# Fitting a minibinder to the strand edge of a bacterial acyl-CoA thioesterase

An exposed β-strand offers backbone hydrogen bonds, but water can satisfy those too. A binder must line up with the strand while fitting its side chains to the surface alongside. On this target, a bacterial acyl-CoA thioesterase, that surface was a helix mixing nonpolar and charged residues.

Target sequence: MMPRDTNAQGTIFGGVILSYIDQAGAIEARRQGANIMLTVAMDKITFHQPVFVGDLVSFWTETIRIGNTSITVKVVVDVFRGNGSAQKLLVTEAQVVYVNVGEDRKPAPIRRAG

Starting binder, 69 residues: SRPSLQIIFRRDDKGTERLELRTSDGIEAVMEFRPGSPVDVTVRYPDGRVLTFRAASFDEALDRVAALL

A model of the two together, with the target as the first chain:
Amino acid sequence: MMPRDTNAQGTIFGGVILSYIDQAGAIEARRQGANIMLTVAMDKITFHQPVFVGDLVSFWTETIRIGNTSITVKVVVDVFRGNGSAQKLLVTEAQVVYVNVGEDRKPAPIRRAG
Amino acid sequence: SRPSLQIIFRRDDKGTERLELRTSDGIEAVMEFRPGSPVDVTVRYPDGRVLTFRAASFDEALDRVAALL
């Protein structure tokens, strides 16, 4: 994680983590056929662990629902501490809802390749 | 259904960004770029196949990568 995203104690701001959660979920939504999308909701978020500079942070995405124009993605965030621990620690979980839109920014059907 | 995806965001001290994506079935994609520059992409499959390409933009690279994962 980048140093500019930290407080005075070297902890990554929660808002920065939420931004990456949104980006990770959008990547998964694009895999599922969304193209231009709006984030419409993010919920079920509890931070269980801080994130520090030097941590290896992973975002695990799973699509949990695909509607006609929306995709809901579960994002799980874990870390390996920069101190060499082999053990993963759960940072947070979130569910993010994206709506696929056309160029007019109105909801549009999701087109899947399969 | 598509497998789950692991995503890691990295940035080095020179401003080079690296986006690492791995599916649970073992496909790995790496996108490496500076902001505003073409994106170098490497996709590695579990059977050892490697696909490399350069895309003109992040959005183009991501679209092509997302189609492969």
């Amino acid at each position: 994680m980048m140093p500019r995203d930290t407080n005075a104690q070297g902890t990554i701001f929660g808002g920065v983590i939420l931004s990456y959660i949104d980006q990770a979920g959008a990547i998964e939504a694009r895999r599922q056929g969304a193209n231009i999308m709006l984030t419409v909701a993010m919920d079920k978020i509890t931070f269980h662990q801080p994130v520090f500079v030097g941590d290896l942070v992973s975002f695990w995405t799973e699509t949990i629902r695909i509607g006609n124009t929306s995709i809901t993605v579960k994002v799980v965030v874990d870390v390996f501490r920069g101190n060499g621990s082999a053990q993963k620690l759960l940072v947070t979980e979130a569910q993010v809802v994206y709506v696929n839109v056309g160029e007019d920014r109105k909801p549009a059907p999701i087109r899947r390749a399969g | 259904s598509r497998p789950s995806l692991q995503i890691i965001f990295r940035r080095d001290d020179k401003g080079t960004e690296r986006l690492e994506l791995r599916t649970s079935d073992g496909i790995e994609a790496v996108m490496e770029f500076r902001p505003g520059s073409p994106v170098d992409v490497t996709v590695r499959y579990p059977d050892g196949r490697v696909l490399t390409f350069r895309a003109a933009s992040f959005d183009e690279a991501l679209d092509r990568v997302a189609a492969l994962l």

None of these binders was made or tested, so every structure and binding effect here is a prediction.

At the start, the binder's first strand paired with target F59 and T61, and binder L5, I7 and F9 faced the target helix that runs through Y20, A24, I27 and R31. The binder's own helix lay near target I27, R30 and R31. Each round applied mutations to the best design so far and was judged against it.

## Round 1: R11->N

R11->N had no appreciable effect on predicted binding. Binder R11, on the first strand, had rested against target M2, close to the like charge of target R4. Asparagine removed that charge and touched target M1 instead. Any repulsion relieved was apparently minor, and the starting design was retained.

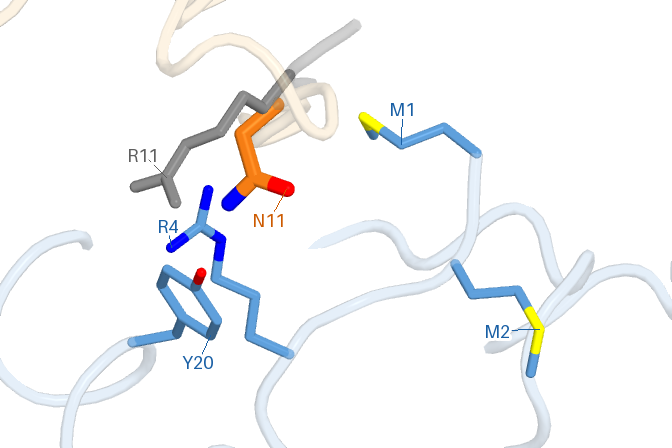
R11->N near target M1, M2, R4 and Y20, with the old side chain in gray, the new one in orange and target residues in blue. Dashes in these pictures mark polar contacts in a single prediction; a bond that most other predictions lack is treated as absent in the text.

## Round 2: I7->Y and R11->W

With I7->Y and R11->W in place, the binder was predicted to bind far worse. On the first strand, binder I7 had touched target A24 and I27. Tyrosine also reached Y20, Q23 and F59, and hydrogen-bonded to Q23. Binder W11 lay against target I12, V16, I17, Y20 and V57 and paired with the G54 backbone.

The binder settled differently, its F9 losing target Q23 and A24 and its L19 losing I27. The many new contacts did not explain the result. Fitting both bulky rings may have strained the interface, but neither could be blamed alone, and both were discarded.

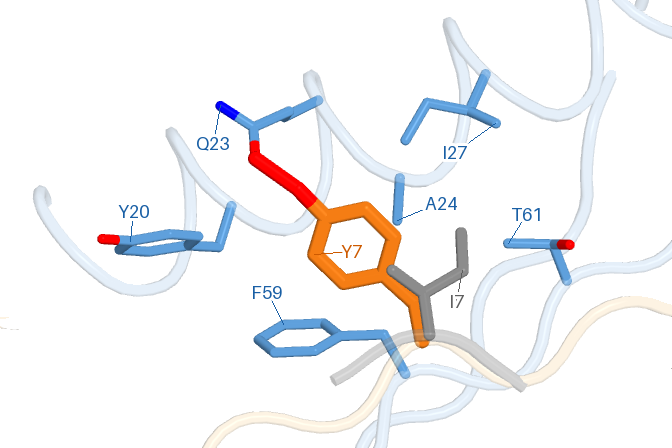
I7->Y among target Y20, Q23, A24, I27 and F59.

## Round 3: I7->M

Put simply, I7->M made the binder stick more tightly in the prediction. Methionine kept the backbone pairing with target F59 and the contact with A24, while trading I27 for Y20 and F59. The binder moved on the target: its L5 took over I27, its F9 left Q23 and A24 and paired with the V57 backbone, and its R10 hydrogen-bonded to the G54 backbone.

Unbranched and flexible, methionine probably reached between the target's helix and strand more easily than isoleucine, letting the strands pair over a longer stretch. This became the best design so far.

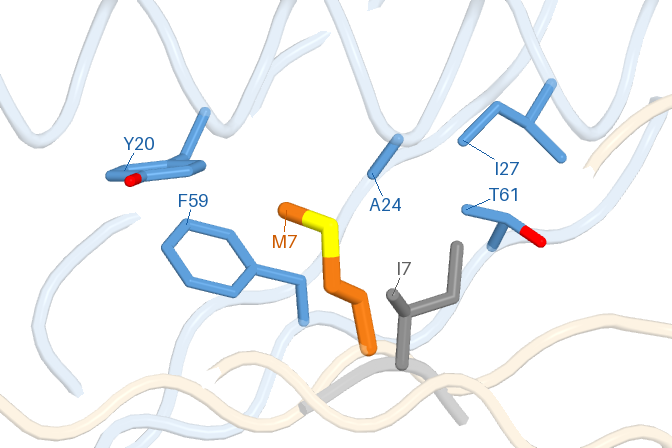
I7->M among target Y20, A24, I27 and F59.

## Round 4: R2->P and F9->Y

With R2->P and F9->Y, the binder was expected to bind more avidly. Binder R2, in the opening loop, had touched target R31 and hydrogen-bonded to its backbone, at the price of bringing like charges together. Proline made no lasting contact, and neighboring binder P3 lost its hydrogen bond to R31. Binder Y9 kept phenylalanine's contact with target Y20 and its backbone pairing with V57, though not the side-chain contact with V57.

Relief of repulsion was one possible cause, and a more polar ring at position 9 was another. The round could not separate them, and both were carried forward.

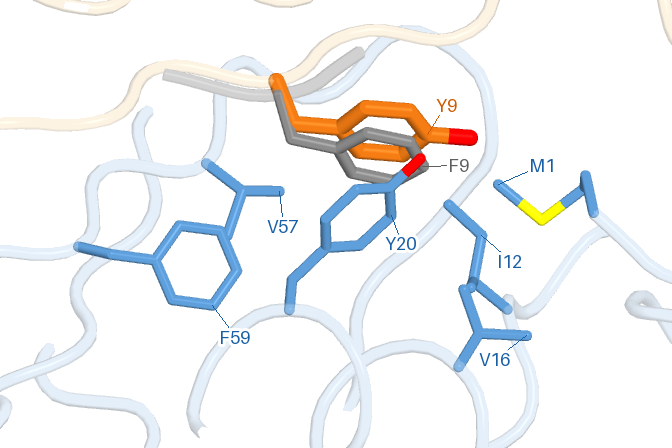
F9->Y near target I12, V16, Y20, V57 and F59.

## Round 5: L5->A

L5->A greatly weakened predicted binding. Binder L5, early in the first strand, had nestled among target A24, I27 and T61. Alanine lost those contacts and the backbone pairing with T61, although some hydrogen bonding to that residue remained. Binder A66 also came away from target I27.

A methyl group could not cover the same nonpolar surface, which suggested that leucine both excluded water and steadied this end of the strand. L5 stayed.

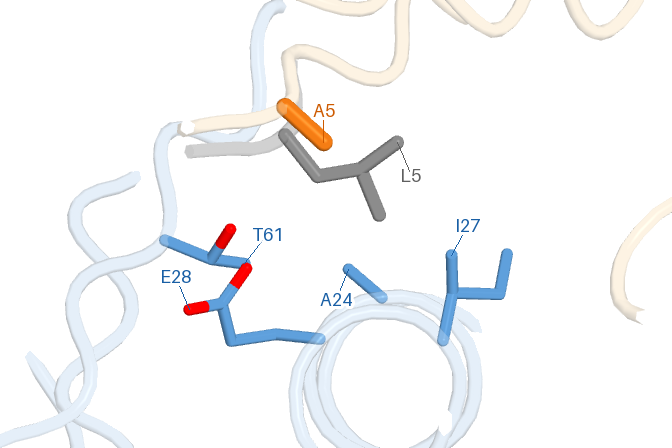
L5->A near target A24, I27, E28 and T61.

## Round 6: Q6->M and D13->W

With Q6->M and D13->W in place, the binder's modelled affinity was about the same. Methionine lay against target W60 just as binder Q6 had. In the loop after the first strand, binder D13 had only grazed target V53, whereas tryptophan rested against V53 and G10. Binder R10 lost its hydrogen bond to target G54. The added nonpolar surface brought no net gain, and neither mutation was kept.

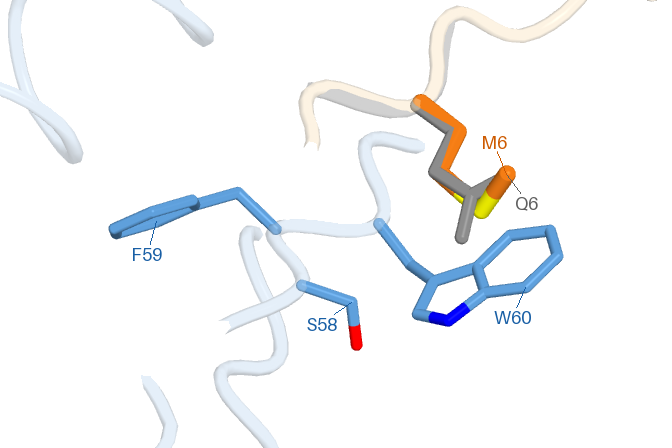
Q6->M beside target S58, F59 and W60.

## Round 7: R11->L and L62->I

R11->L and L62->I left the binder sticking about as before in the model. Binder R11 had by now formed a salt bridge with target D5. Leucine exchanged it for contacts with target P3 and I12, preserving the backbone pairing with G54. In the binder's helix, L62 had leaned on target Q23 and I27, while isoleucine only brushed Q23.

Elsewhere, binder P3 regained its hydrogen bond to target R31, and binder L5 reached target E28. Gains and losses may have cancelled, and the pair was set aside.

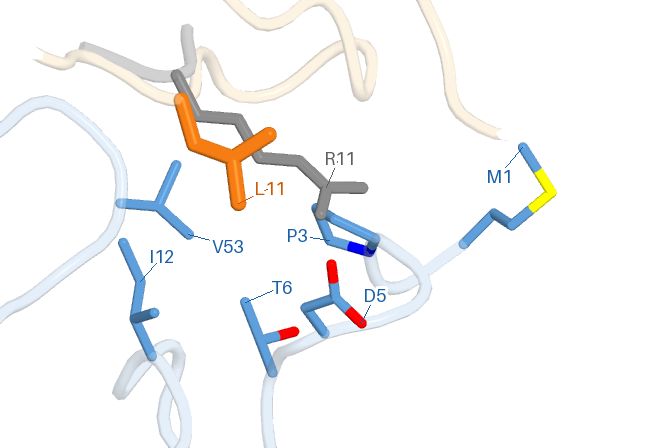
R11->L near target P3, D5, I12 and V53.

## Round 8: P2->T and A67->D

With P2->T and A67->D, the binder was expected to bind about as avidly as before. Threonine, like proline, found no regular partner on the target. In the binder's helix, A67 had scarcely reached target R30, and aspartate formed a salt bridge with it. Surface charges give up favorable contacts with water when they pair, which might explain the lack of benefit. Neither mutation was adopted.

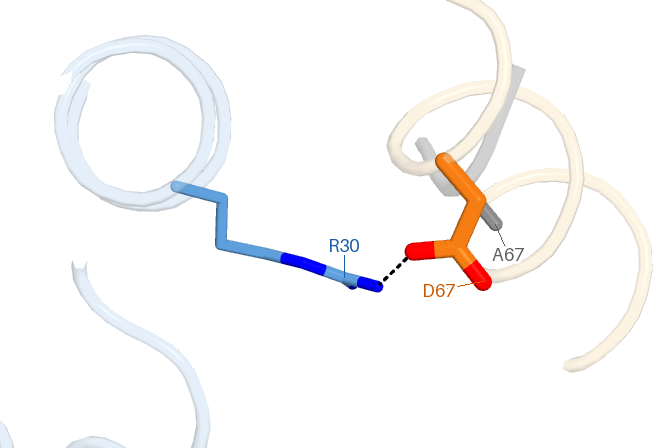
A67->D beside target R30.

## Round 9: Q6->R

Q6->R made no real difference to computed binding. Arginine lay against target W60, as glutamine had. A positive side chain can interact favorably with a tryptophan ring, but no advantage appeared here, and binder Q6 remained.

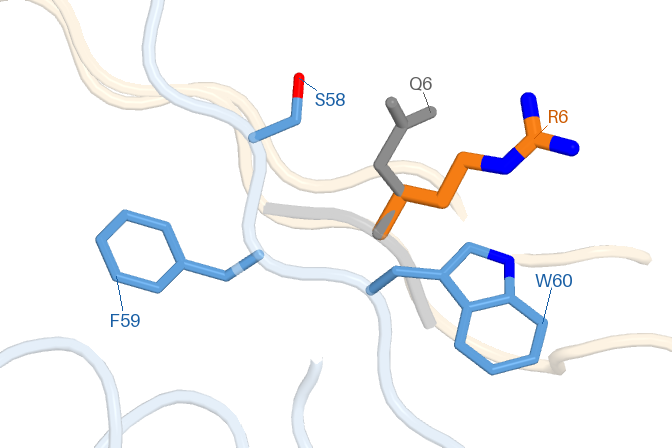
Q6->R beside target S58, F59 and W60.

## Round 10: M7->I and Y9->F

With M7->I and Y9->F in place, the binder was predicted to bind worse. Both restored starting residues, and the binder slid back toward its original arrangement. Binder I7 touched target A24 and I27 but lost Y20, Q23 and F59. Binder F9 spread onto Q23, A24 and F59 and lacked the backbone pairing with target V57. Binder R10 also let go of target G54.

Phenylalanine had paired with V57 in round 3, when methionine occupied position 7, so the shortened pairing probably traced to isoleucine. M7 and Y9 were retained.

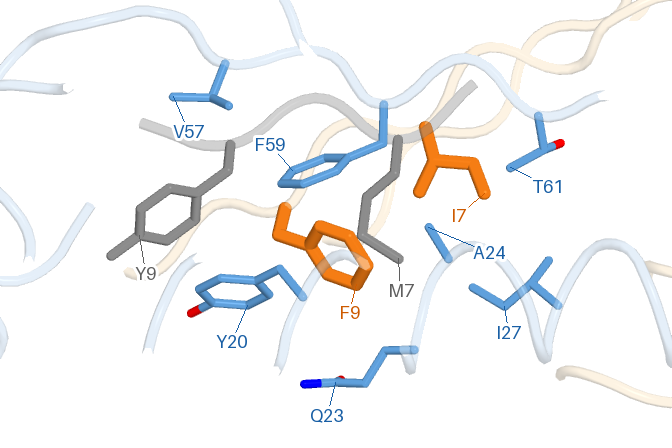
M7->I and Y9->F among target Y20, Q23, A24, I27, V57 and F59.

## Round 11: R11->K and E17->L

R11->K and E17->L made the binder stick less tightly in the prediction. Lysine preserved both the salt bridge to target D5 and the backbone pairing with G54. On the binder's second strand, E17 had sat near the like charge of D5, and leucine made only glancing contact with target D5 and Y20. Binder Y9 gained a hydrogen bond to target D5 and a contact with I12.

These changes looked favorable and did not account for the decline. Both mutations were dropped.

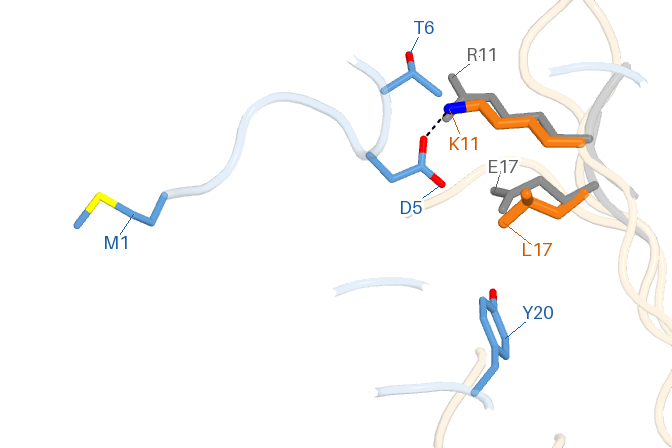
R11->K and E17->L near target M1, D5, T6 and Y20.

## Round 12: A67->E

With A67->E, the binder's expected affinity stayed about level. Although long enough to seem a natural partner for target R30, glutamate only skimmed it, as alanine had. Together with round 8, this suggested that an acid at this helix position offered little. Binder A67 stayed.

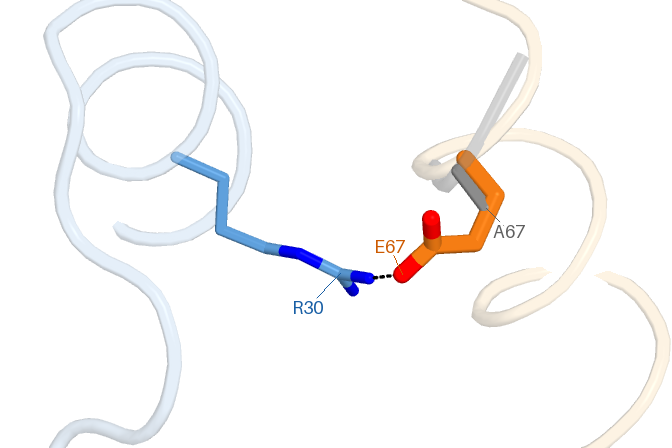
A67->E beside target R30.

## Round 13: I8->R

I8->R left predicted binding essentially unchanged. Binder I8 shared a face of the first strand with Q6 and touched target L56. Arginine kept that contact and added S58. Its hydrocarbon stem could presumably stand in for isoleucine while its charge stayed in water. The mutation was not kept.

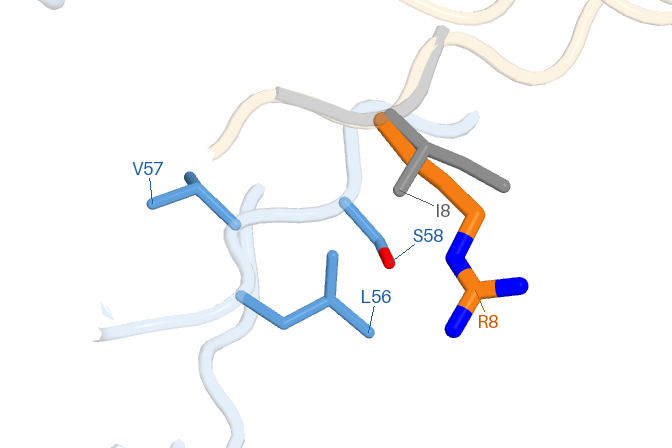
I8->R beside target L56, V57 and S58.

## Round 14: S4->G and R11->K

With S4->G and R11->K in place, the binder was predicted to bind better. At the start of the first strand, glycine made the same faint contacts with target E28 and T61 as serine. Binder K11 kept the backbone pairing with target G54 but lacked arginine's salt bridge to D5. Binder L5 gained a hydrogen bond from its backbone to target E28.

Glycine's flexibility may have let its neighbor settle into that bond. Lysine had also appeared in the weaker design of round 11, but neither mutation was tried alone, so the credit remained shared. This became the best design so far.

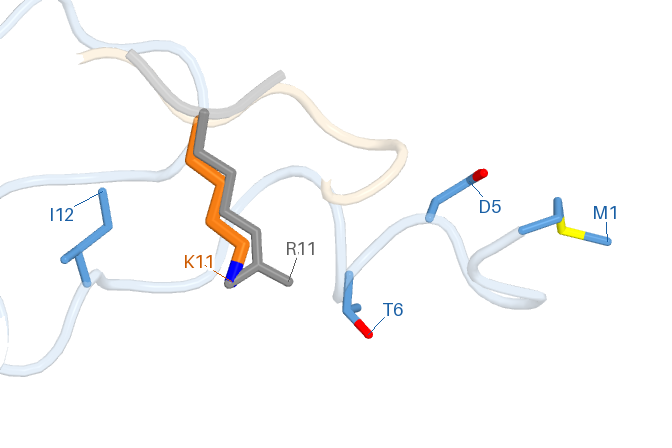
R11->K near target M1, D5, T6 and I12.

## Round 15: Q6->R and P35->R

Q6->R and P35->R left the binder sticking much as before in the model. Binder R6 again lay against target W60. Binder position 35, in a loop, had no consistent target contact as either proline or arginine. The extra positive charges found no new partners and were not retained.

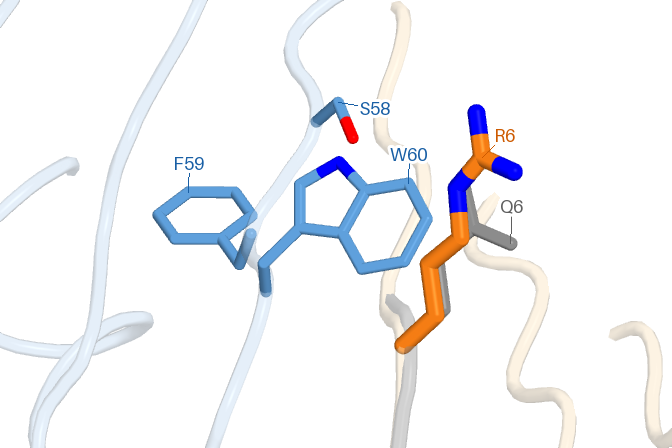
Q6->R beside target S58, F59 and W60.

## Round 16: P2->L and T23->V

With P2->L and T23->V, the binder was expected to bind with similar avidity. Leucine at binder position 2 stayed clear of the target, as proline had. On the second strand, valine touched target R31 much as the similarly shaped threonine did. Binder D25 lost its salt bridge to R31, and binder L69 lost its hydrogen bond to the same residue, with no evident net cost. The best design so far was unchanged.

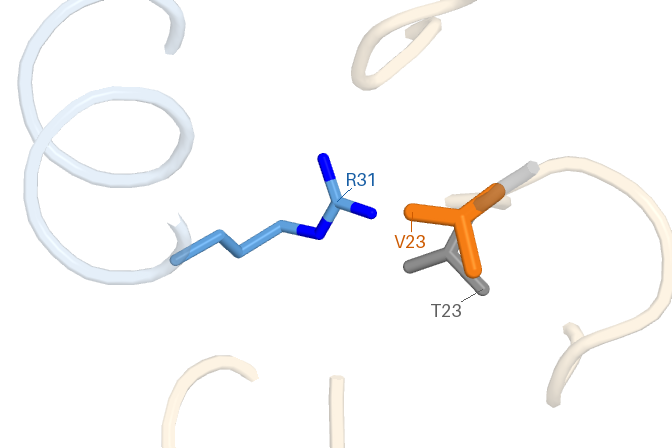
T23->V beside target R31.

## Round 17: T23->V

T23->V alone had no clear effect on predicted binding. Valine again touched target R31, and the links from binder D25 and L69 to R31 again disappeared. This tied their loss to the replacement of threonine's hydroxyl with a methyl, and suggested that they contributed little. Binder T23 stayed.

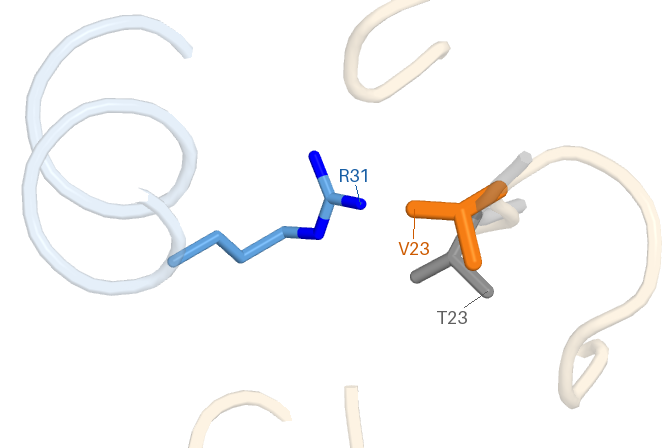
T23->V beside target R31.

## Round 18: Q6->W

With Q6->W in place, the binder's computed affinity was about the same. Tryptophan kept glutamine's contact with target W60 and added a hydrogen bond to S58. As with methionine and arginine, the change brought no gain, perhaps because this face of the strand remained open to water. Binder Q6 was retained.

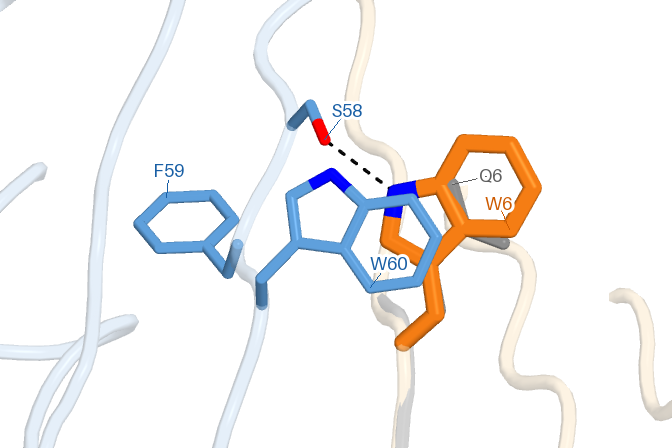
Q6->W beside target S58, F59 and W60.

## The final design

The overall best came from round 14 and carried R2->P, S4->G, I7->M, F9->Y and R11->K. It was predicted to bind far better than the starting design, with a confidently modelled interface.

Final sequence: SPPGLQMIYRKDDKGTERLELRTSDGIEAVMEFRPGSPVDVTVRYPDGRVLTFRAASFDEALDRVAALL

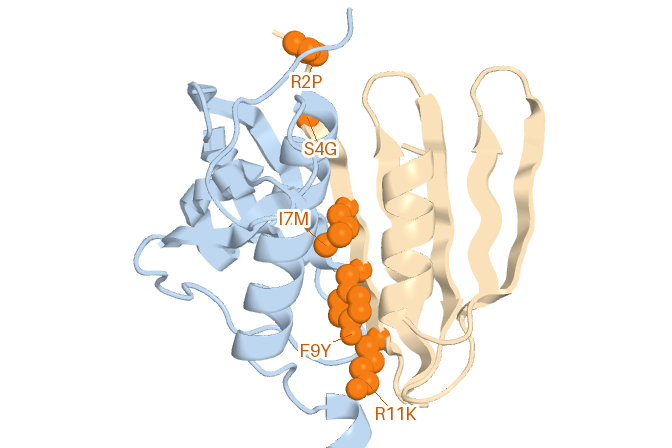
The whole final complex, with the target in pale blue, the binder in pale orange and the side chains that differ from the start as orange spheres.

## What this target wants

The predictions favored a binder strand paired along the target's edge, with binder positions 5, 7, 9 and 11 bonded to the backbones of target T61, F59, V57 and G54. The clearest side-chain preferences were for a substantial nonpolar residue, leucine, at position 5 over target A24 and I27, and for flexible methionine at position 7 against target Y20, A24 and F59. An aromatic ring at position 9 met target Y20, while binder L19, F58, L62 and A66 covered more of the target helix. Binder P2, G4, Y9 and K11 were each favored only as part of a pair.

Binder positions 6 and 8 tolerated varied chemistry, and salt bridges to target D5, R30 and R31 did not track predicted affinity. The predictions argued against shrinking position 5 to alanine, returning to isoleucine at 7, combining bulky aromatics at 7 and 11, or combining L17 with K11. Overall, they favored side chains that let the strands pair at length over those that merely added contacts.